# Designing a Minibinder Against Peptidyl-tRNA Hydrolase

The target is peptidyl-tRNA hydrolase from Asticcacaulis; the sequence shown may be one domain of it.

Target sequence: MYAVFSPAAVKGMKGNRGKLAAQAGHAYLHAWWDAHARHPELAAAYRKGPRAFKIALMPKDEDGADEAWFDRLLEAYRDRTGVTKVIDAGFTVFEGPTLTCIGIGPISPDDREEVLAGLRPLI

Starting binder, 89 residues: SEFAEEVMAELIDILAFDGFMLLGDEEEVTVDEDMTLDNGKTIHFKLTVTKENGTLTTKATLPALNKEEFDLFFDAFGEFMDDYFEANQ

Predicted complex (target, then binder):
Amino acid sequence: MYAVFSPAAVKGMKGNRGKLAAQAGHAYLHAWWDAHARHPELAAAYRKGPRAFKIALMPKDEDGADEAWFDRLLEAYRDRTGVTKVIDAGFTVFEGPTLTCIGIGPISPDDREEVLAGLRPLI
Amino acid sequence: SEFAEEVMAELIDILAFDGFMLLGDEEEVTVDEDMTLDNGKTIHFKLTVTKENGTLTTKATLPALNKEEFDLFFDAFGEFMDDYFEANQ
């Protein structure tokens, strides 16, 4: 499973490892949950595998990622696995809800995308 | 329910991977305390993350949660861990 982070949100959470980990937790859990509802064989195979891989990624600066970029990434996977948006209402630097990351659930190894492979590791 | 048990198992595995995000430069993080959810419910939460010979080992223990409590858990967990790190600087 993948959590793809907004660079702006990561910058806003700098020094808050707990909050960052919580956003990843929301992304992974809800993406798996959505996969369980809509792609139960993928969710089950993920749980039965030798290790349930979890990967945290972030777009590179040259990707110019905005909300539309994250929406396109999410839509690219919506029909293949579970997906979720993580919105944090508690960003005090911004007056409203803020996208922190998207979650992409378990995918078949054959469905790997060049886009995910081209993103940078968050850690 | 059987689904709730599967969600709990996935949540435990998620916490194990969150250990990589939490550890920073430390060799070990150990938490064994009560955590209060935003609905006022208190749960006992244990988390151990250790780095040994380049290998991370994570162990997490918490009571069974219901559907409503899964979101409340991660919201509380984020704040709790940040408070823990601030207190142990």
């Amino acid at each position: 499973m993948y959590a793809v982070f907004s660079p702006a949100a990561v910058k806003g959470m700098k020094g808050n490892r707990g909050k960052l980990a919580a956003q990843a937790g929301h992304a992974y859990l809800h993406a798996w949950w959505d996969a369980h509802a809509r792609h139960p064989e993928l969710a089950a195979a993920y749980r039965k595998g030798p290790r349930a891989f979890k990967i945290a990624l972030m777009p590179k600066d040259e990707d110019g990622a905005d909300e539309a970029w994250f929406d396109r990434l999410l839509e690219a996977y919506r029909d293949r696995t579970g997906v979720t948006k993580v919105i944090d209402a508690g960003f005090t630097v911004f007056e409203g809800p803020t996208l922190t990351c998207i979650g992409i659930g378990p995918i078949s190894p054959d469905d790997r995308e060049e886009v995910l492979a081209g993103l940078r590791p968050l850690i | 329910s059987e689904f709730a048990e599967e969600v709990m198992a996935e949540l435990i595995d998620i916490l194990a991977f969150d250990g990589f995000m939490l550890l920073g430069d430390e060799e070990e993080v150990t938490v064994d305390e009560d955590m209060t959810l935003d609905n006022g419910k208190t749960i006992h939460f244990k988390l151990t993350v250790t780095k040994e010979n380049g290998t991370l080992t994570t162990k997490a223990t918490l009571p069974a949660l219901n559907k409503e409590e899964f979101d409340l858990f991660f919201d509380a967990f984020g704040e709790f861990m940040d408070d823990y790190f601030e207190a142990n600087q």

Every structure and every binding effect described here was computed, not measured.

## 1. D82S

Here is the call for D82S, made on the starting design, our first template: predicted binding was down. The template stayed as it was.

Asp82 sat on the binder's second helix. Its side chain hydrogen-bonded to the backbone of target residues Arg17, Gly18 and Lys19, and it also touched Asn16. In the mutant, Ser82 kept only a hydrogen bond to Asn16 and a contact with Lys19. Nearby, the binder's Leu22, Leu23 and Phe85 picked up contacts with Arg17 or Gly18, but these did not rescue the prediction. A likely reason is the loss of a negative charge beside a stretch of target that carries Arg17 and Lys19.

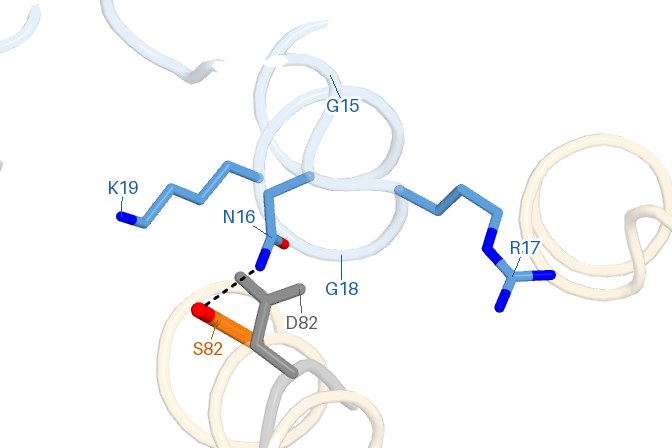
Close-up of D82S with target residues Asn16, Arg17, Gly18 and Lys19; the old side chain is gray, the new one orange and the target blue. Here and below, any dashes link polar atoms that lie close in one sampled model; the description keeps to bonds found in a majority of the models.

## 2. F74D

Think of F74D as a severe downgrade to predicted binding. The template was kept.

Phe74, also on the second helix, rested against the target's Gly25, His26 and Leu29. With Asp74 in its place, the modelling did not settle on a dependable placement, so the mutant's contacts cannot be read. The probable problem is polarity: the swap put a charged side chain where a greasy one had been touching Leu29.

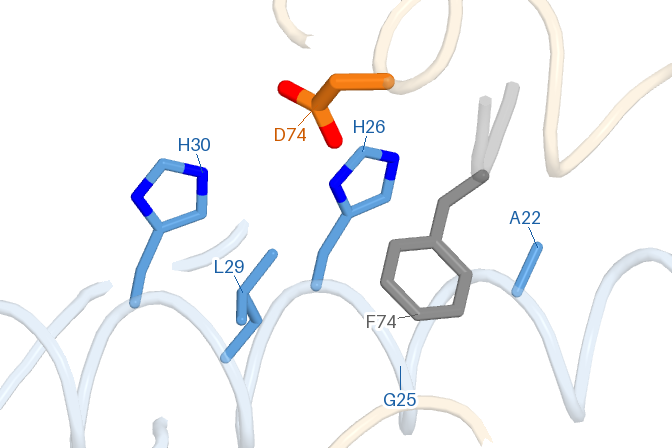
Close-up of F74D, laid onto the earlier design's pose, with target residues Gly25, His26 and Leu29.

## 3. F85W

Effect on predicted affinity, F85W: detrimental. The template was unchanged.

Phe85 lay near the end of the second helix, against the target's Arg17. Trp85 touched the same residue, and the binder's Leu22 gained a contact with Arg17 as well. On contacts alone the mutant looked no poorer, so they do not explain the result. All we can say is that a larger aromatic ring was not expected to help here.

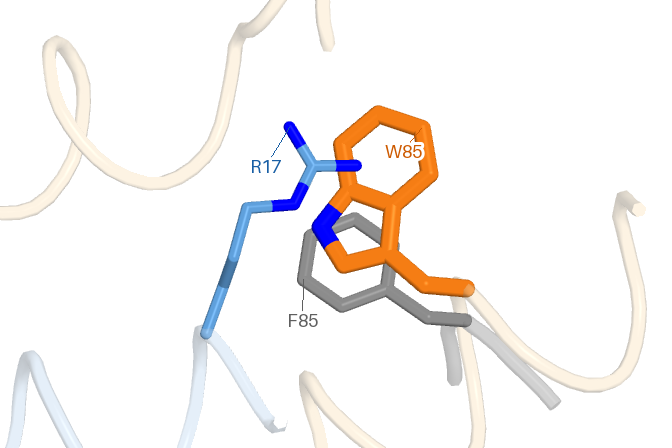
Close-up of F85W with target residue Arg17.

## 4. E10K

Predicted binding strength for the E10K mutant seemed far lower than for the template, which therefore stayed in place.

Glu10, on the first helix, formed salt bridges with the target's Arg47 and Lys54 and leaned on Trp32. Lys10 still touched Trp32 and Arg47, and it reached Tyr46, but both salt bridges were gone. So was the neighboring one between the binder's Asp13 and Arg47. Charge is the natural explanation: the swap set a positive side chain beside two positive target residues.

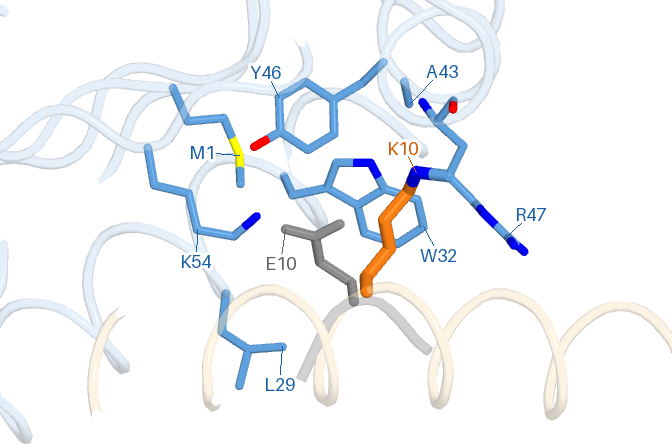
Close-up of E10K with target residues Trp32, Tyr46, Arg47 and Lys54.

## 5. E6D + L11I + G78A

The model said that E6D + L11I + G78A, made together, badly weakened the interface with the target. None of the three was carried forward.

Glu6, on the first helix, had touched Trp32 and hydrogen-bonded to His36. The shorter Asp6 lost both and met Arg47 instead. Position 11, on the same helix, had no steady target contact before or after. On the second helix, Gly78 had only grazed Gly18, Lys19 and Ala22, while Ala78 grazed His26, Leu29 and His30. Asp82 also lost its hydrogen bonds to the backbone of Arg17 and Gly18. The drop may reflect these lost polar contacts, but the trial cannot say which swap was responsible.

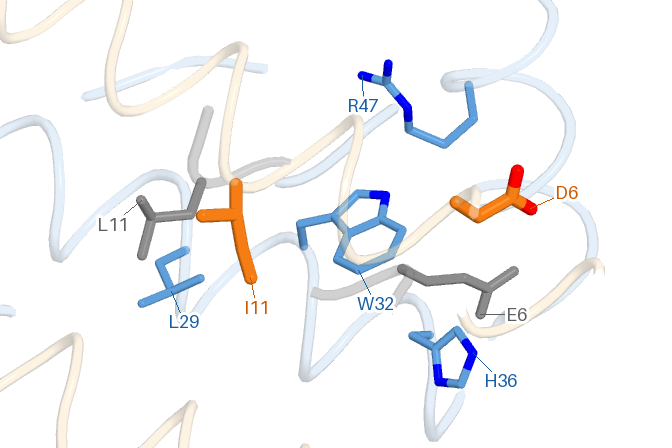
Close-up of E6D and L11I with target residues Trp32, His36 and Arg47.

## 6. G78Y

Here is the call for G78Y: predicted binding was sharply down. The template held.

Gly78 sat on the second helix, with slight contact to the target's Gly18, Lys19 and Ala22. No dependable placement emerged for Tyr78, so there are no new contacts to interpret. Size is the plausible culprit, since glycine has no side chain and tyrosine brings a large one to a spot already close to the target.

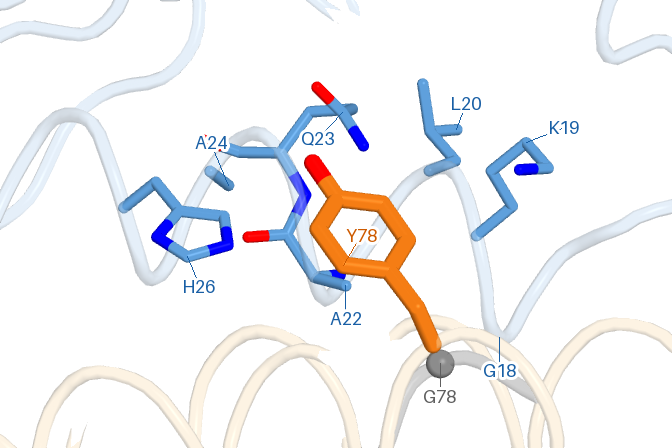
Close-up of G78Y, laid onto the earlier design's pose, with target residues Gly18, Lys19 and Ala22.

## 7. F17L

Think of F17L as a major downgrade to predicted binding. Phe17 remained in the template.

Phe17, on the first helix, rested against the target's Lys54. In the mutant the whole binder shifted, and Leu17 met Arg17 and Ile123 of the target instead. Glu6 gained a salt bridge with Lys54, but Glu10 lost its salt bridge with Arg47 and its contact with Trp32. One inference is that leucine, smaller and not aromatic, did not hold the original placement.

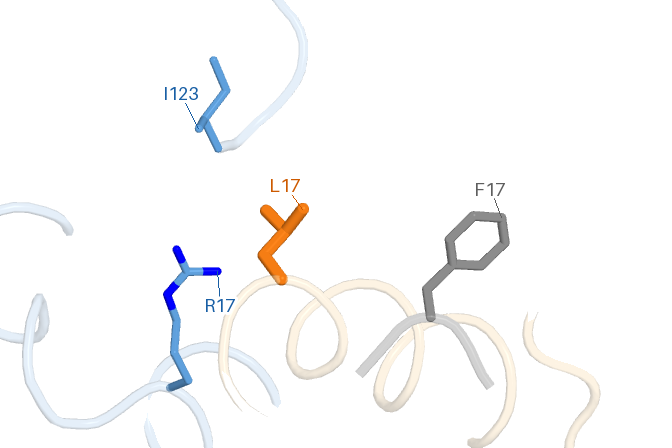
Close-up of F17L, with the old binder laid onto the new pose, and target residues Arg17 and Ile123.

## 8. F74S

Effect on predicted affinity, F74S: strongly detrimental. The template did not change.

This swap returned to Phe74 and its contacts with the target's Gly25, His26 and Leu29. Ser74 is small and polar but uncharged, and again the modelling gave no dependable placement. Together with F74D, this suggests that the trouble was not charge alone; losing a large nonpolar side chain fits both results.

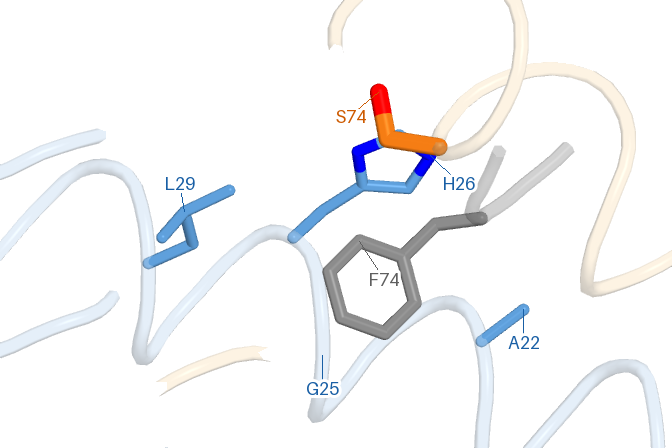
Close-up of F74S, laid onto the earlier design's pose, with target residues Gly25, His26 and Leu29.

## 9. D82Q

Predicted binding strength for the D82Q mutant seemed far lower than for the template, so Asp82 stayed.

Gln82 kept more of the old pattern than Ser82 had: it still touched Asn16 and hydrogen-bonded to the backbone of Arg17 and Gly18. It lost the bond to the backbone of Lys19. As with D82S, the missing negative charge is a reasonable explanation. The contacts do not show why glutamine was predicted to cost so much.

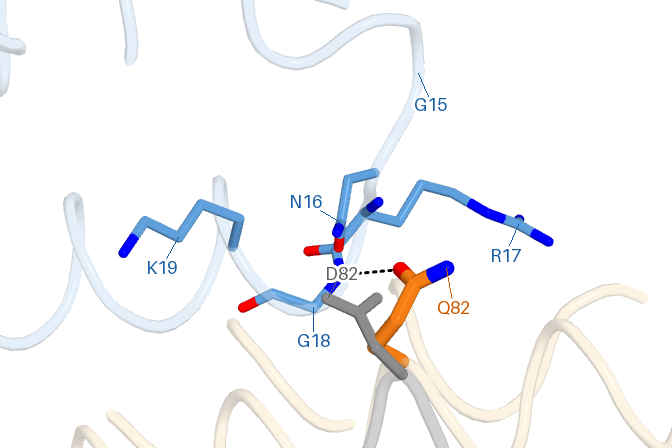
Close-up of D82Q with target residues Asn16, Arg17, Gly18 and Lys19.

## 10. L22M

The model said that L22M strengthened the interface with the target. The mutant became the new template.

Leu22 sat on the first helix, where its backbone hydrogen-bonded to the target's Arg17 and its side chain touched Ala21. Met22 kept both and added contacts with Arg17 and Gly18. Methionine's longer nonpolar side chain probably let it cover more of this surface.

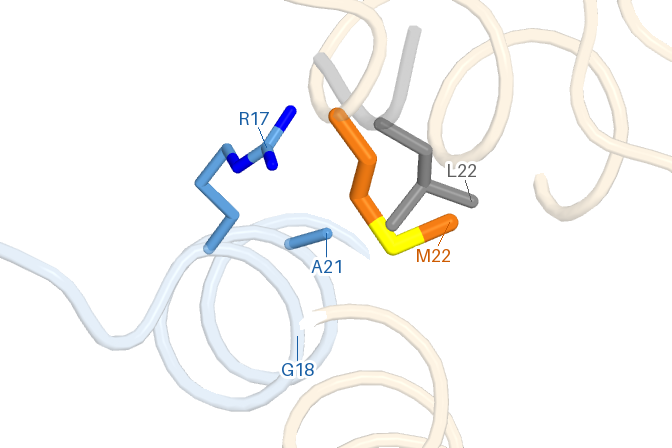
Close-up of L22M with target residues Arg17, Gly18 and Ala21.

## 11. D18L + F20R + E26Y

Here is the call for D18L + F20R + E26Y, made together on the L22M template: predicted binding was up. All three swaps were carried forward.

On the first helix, Asp18 had touched only Ala21 of the target; Leu18 touched Ala21, Ala24 and Gly25. Phe20 had rested against Ile123, while Arg20 had no steady target contact. In the loop after that helix, Glu26 had a salt bridge with Arg17, and Tyr26 replaced it with a packing contact. Leu18 offers the clearest rationale, a nonpolar side chain against small, mostly nonpolar neighbors, but the gain belongs to the set and cannot be divided.

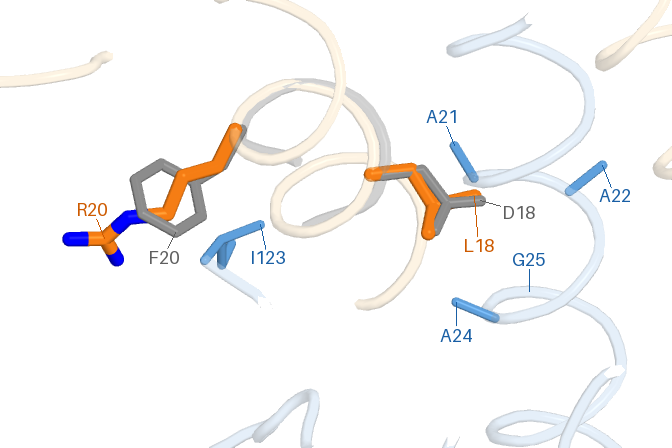
Close-up of D18L and F20R with target residues Ala21, Ala24, Gly25 and Ile123.

## 12. E10D

Think of E10D as a severe downgrade to predicted binding. The template kept Glu10.

Asp10 preserved the negative charge, the salt bridge with the target's Arg47 and the contact with Trp32, to which it also hydrogen-bonded. It lost the salt bridge with Lys54, though the binder's Asp13 gained one there. Val7 lost its contact with Trp32, and Leu18 its contact with Ala24. Aspartate is shorter than glutamate, so reach may matter here as well as charge.

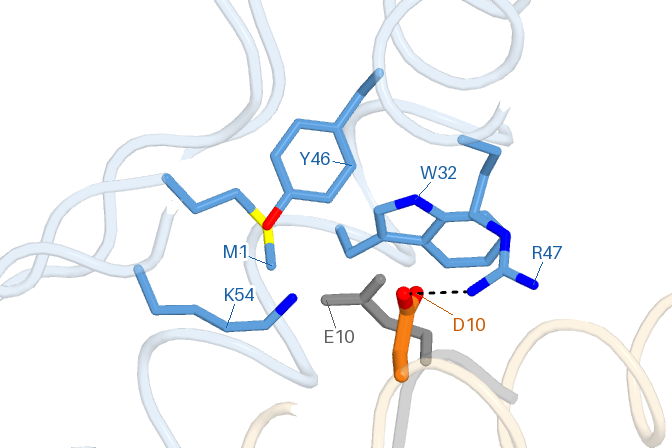
Close-up of E10D with target residues Trp32, Arg47 and Lys54.

## 13. F74L

Effect on predicted affinity, F74L: beneficial. The mutant became the template.

Leu74 kept the contacts with the target's Gly25 and His26 but lost the one with Leu29, which the binder's Lys67 picked up. Phe3 and Phe70 each lost a contact with a target tryptophan, so the contact list does not fully explain the gain. Leucine did stay nonpolar, unlike the aspartate and serine tried earlier.

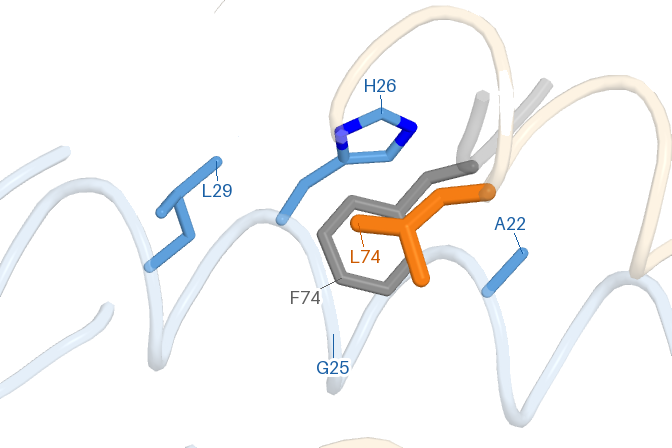
Close-up of F74L with target residues Gly25, His26 and Leu29.

## 14. E10Q + D13W + E79Q

Predicted binding strength for the E10Q + D13W + E79Q mutant seemed far lower than for the template, which was retained.

Gln10 touched the target's Trp32 and Tyr46 but lost the salt bridges with Arg47 and Lys54. Trp13, also on the first helix, gave up Asp13's salt bridge with Arg47 for a contact with Ala52. On the second helix, Gln79 gained a hydrogen bond to Lys19, which Glu79 had only brushed. Removing two negative charges near Arg47 and Lys54 probably hurt, though the swaps were not tested apart.

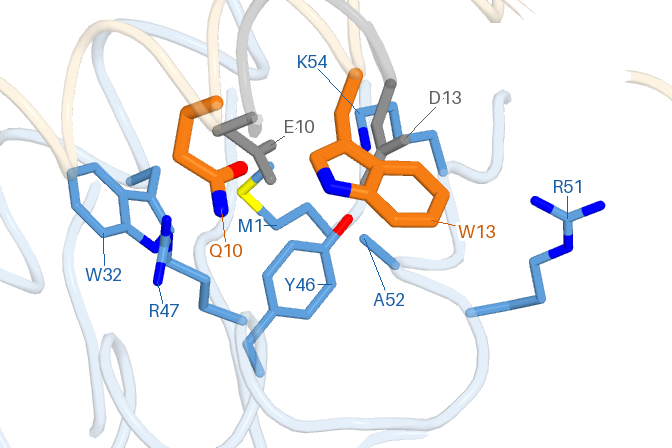
Close-up of E10Q and D13W with target residues Trp32, Tyr46, Arg47, Ala52 and Lys54.

## 15. Y26L + D71I + E79I

The model said that Y26L + D71I + E79I left the interface with the target about as strong as before. The template was kept.

Leu26 made less of Arg17 than Tyr26 had. On the second helix, Asp71 had hydrogen-bonded to the target's His26 and His30; Ile71 lost those bonds and touched Leu29 and His30. Position 79 stayed at the margin, near Lys19. Gains and losses may have cancelled, but the set cannot show whether they did.

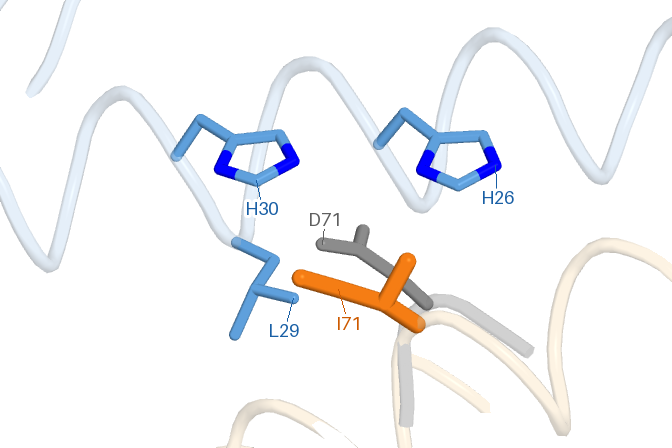
Close-up of D71I with target residues His26, Leu29 and His30.

## 16. D71L

Here is the call for D71L: predicted binding was sharply down. The template stood.

Leu71 lost the side-chain hydrogen bonds to His26 and His30, although its backbone formed one to His26 and its side chain reached Trp33. Elsewhere, Tyr26 lost Arg17 and Lys67 lost Leu29. Lost polar bonding is a tempting explanation, but Ile71 lost it too, in a set predicted to be neutral. The contacts leave that difference unexplained.

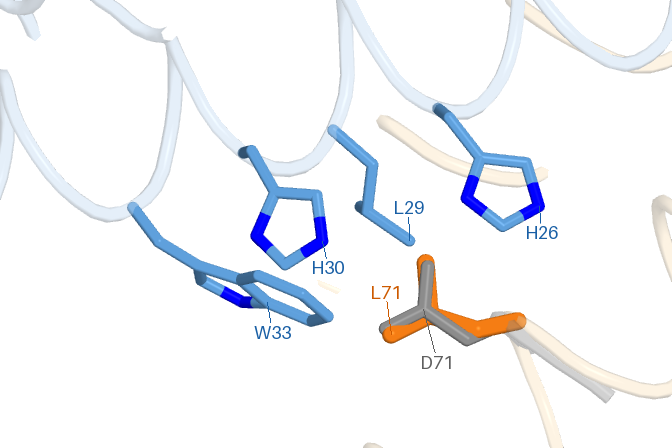
Close-up of D71L with target residues His26, Leu29, His30 and Trp33.

## The final design

The overall best was the template from F74L, carrying L22M, D18L, F20R, E26Y and F74L. It was predicted to bind far better than the starting design.

Final binder sequence: SEFAEEVMAELIDILAFLGRMMLGDYEEVTVDEDMTLDNGKTIHFKLTVTKENGTLTTKATLPALNKEEFDLFLDAFGEFMDDYFEANQ

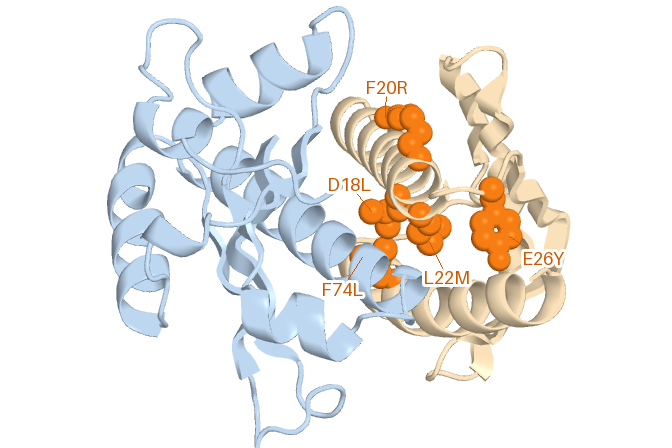
The whole final complex, with the target pale blue, the binder pale orange and the side chains that differ from the start as orange spheres.

## What this target wants from a binder

The predictions favor a negative charge of the right length at two positions. Glu10 faces the target's Arg47 and Lys54, and neither lysine nor the shorter aspartate was tolerated. Asp82 serves the Arg17 to Lys19 stretch, where serine and glutamine both lost ground.

They favor nonpolar side chains at three more. Position 74, near Gly25 and His26, accepted phenylalanine, did better with leucine, and failed with aspartate or serine. Position 22 gained from methionine beside Arg17, Gly18 and Ala21. Position 17 favored phenylalanine over leucine.

Other lessons are softer. Leu18 and Tyr26 arrived in a winning set with Arg20, so their separate worth is unknown. Asp71 is the safer choice near His26 and His30: leucine was costly alone, while isoleucine was neutral only in company. Phe85 was preferred to tryptophan, for no visible reason.

Avoid positive charge at position 10, polar replacements at 74 and bulk such as tyrosine at 78.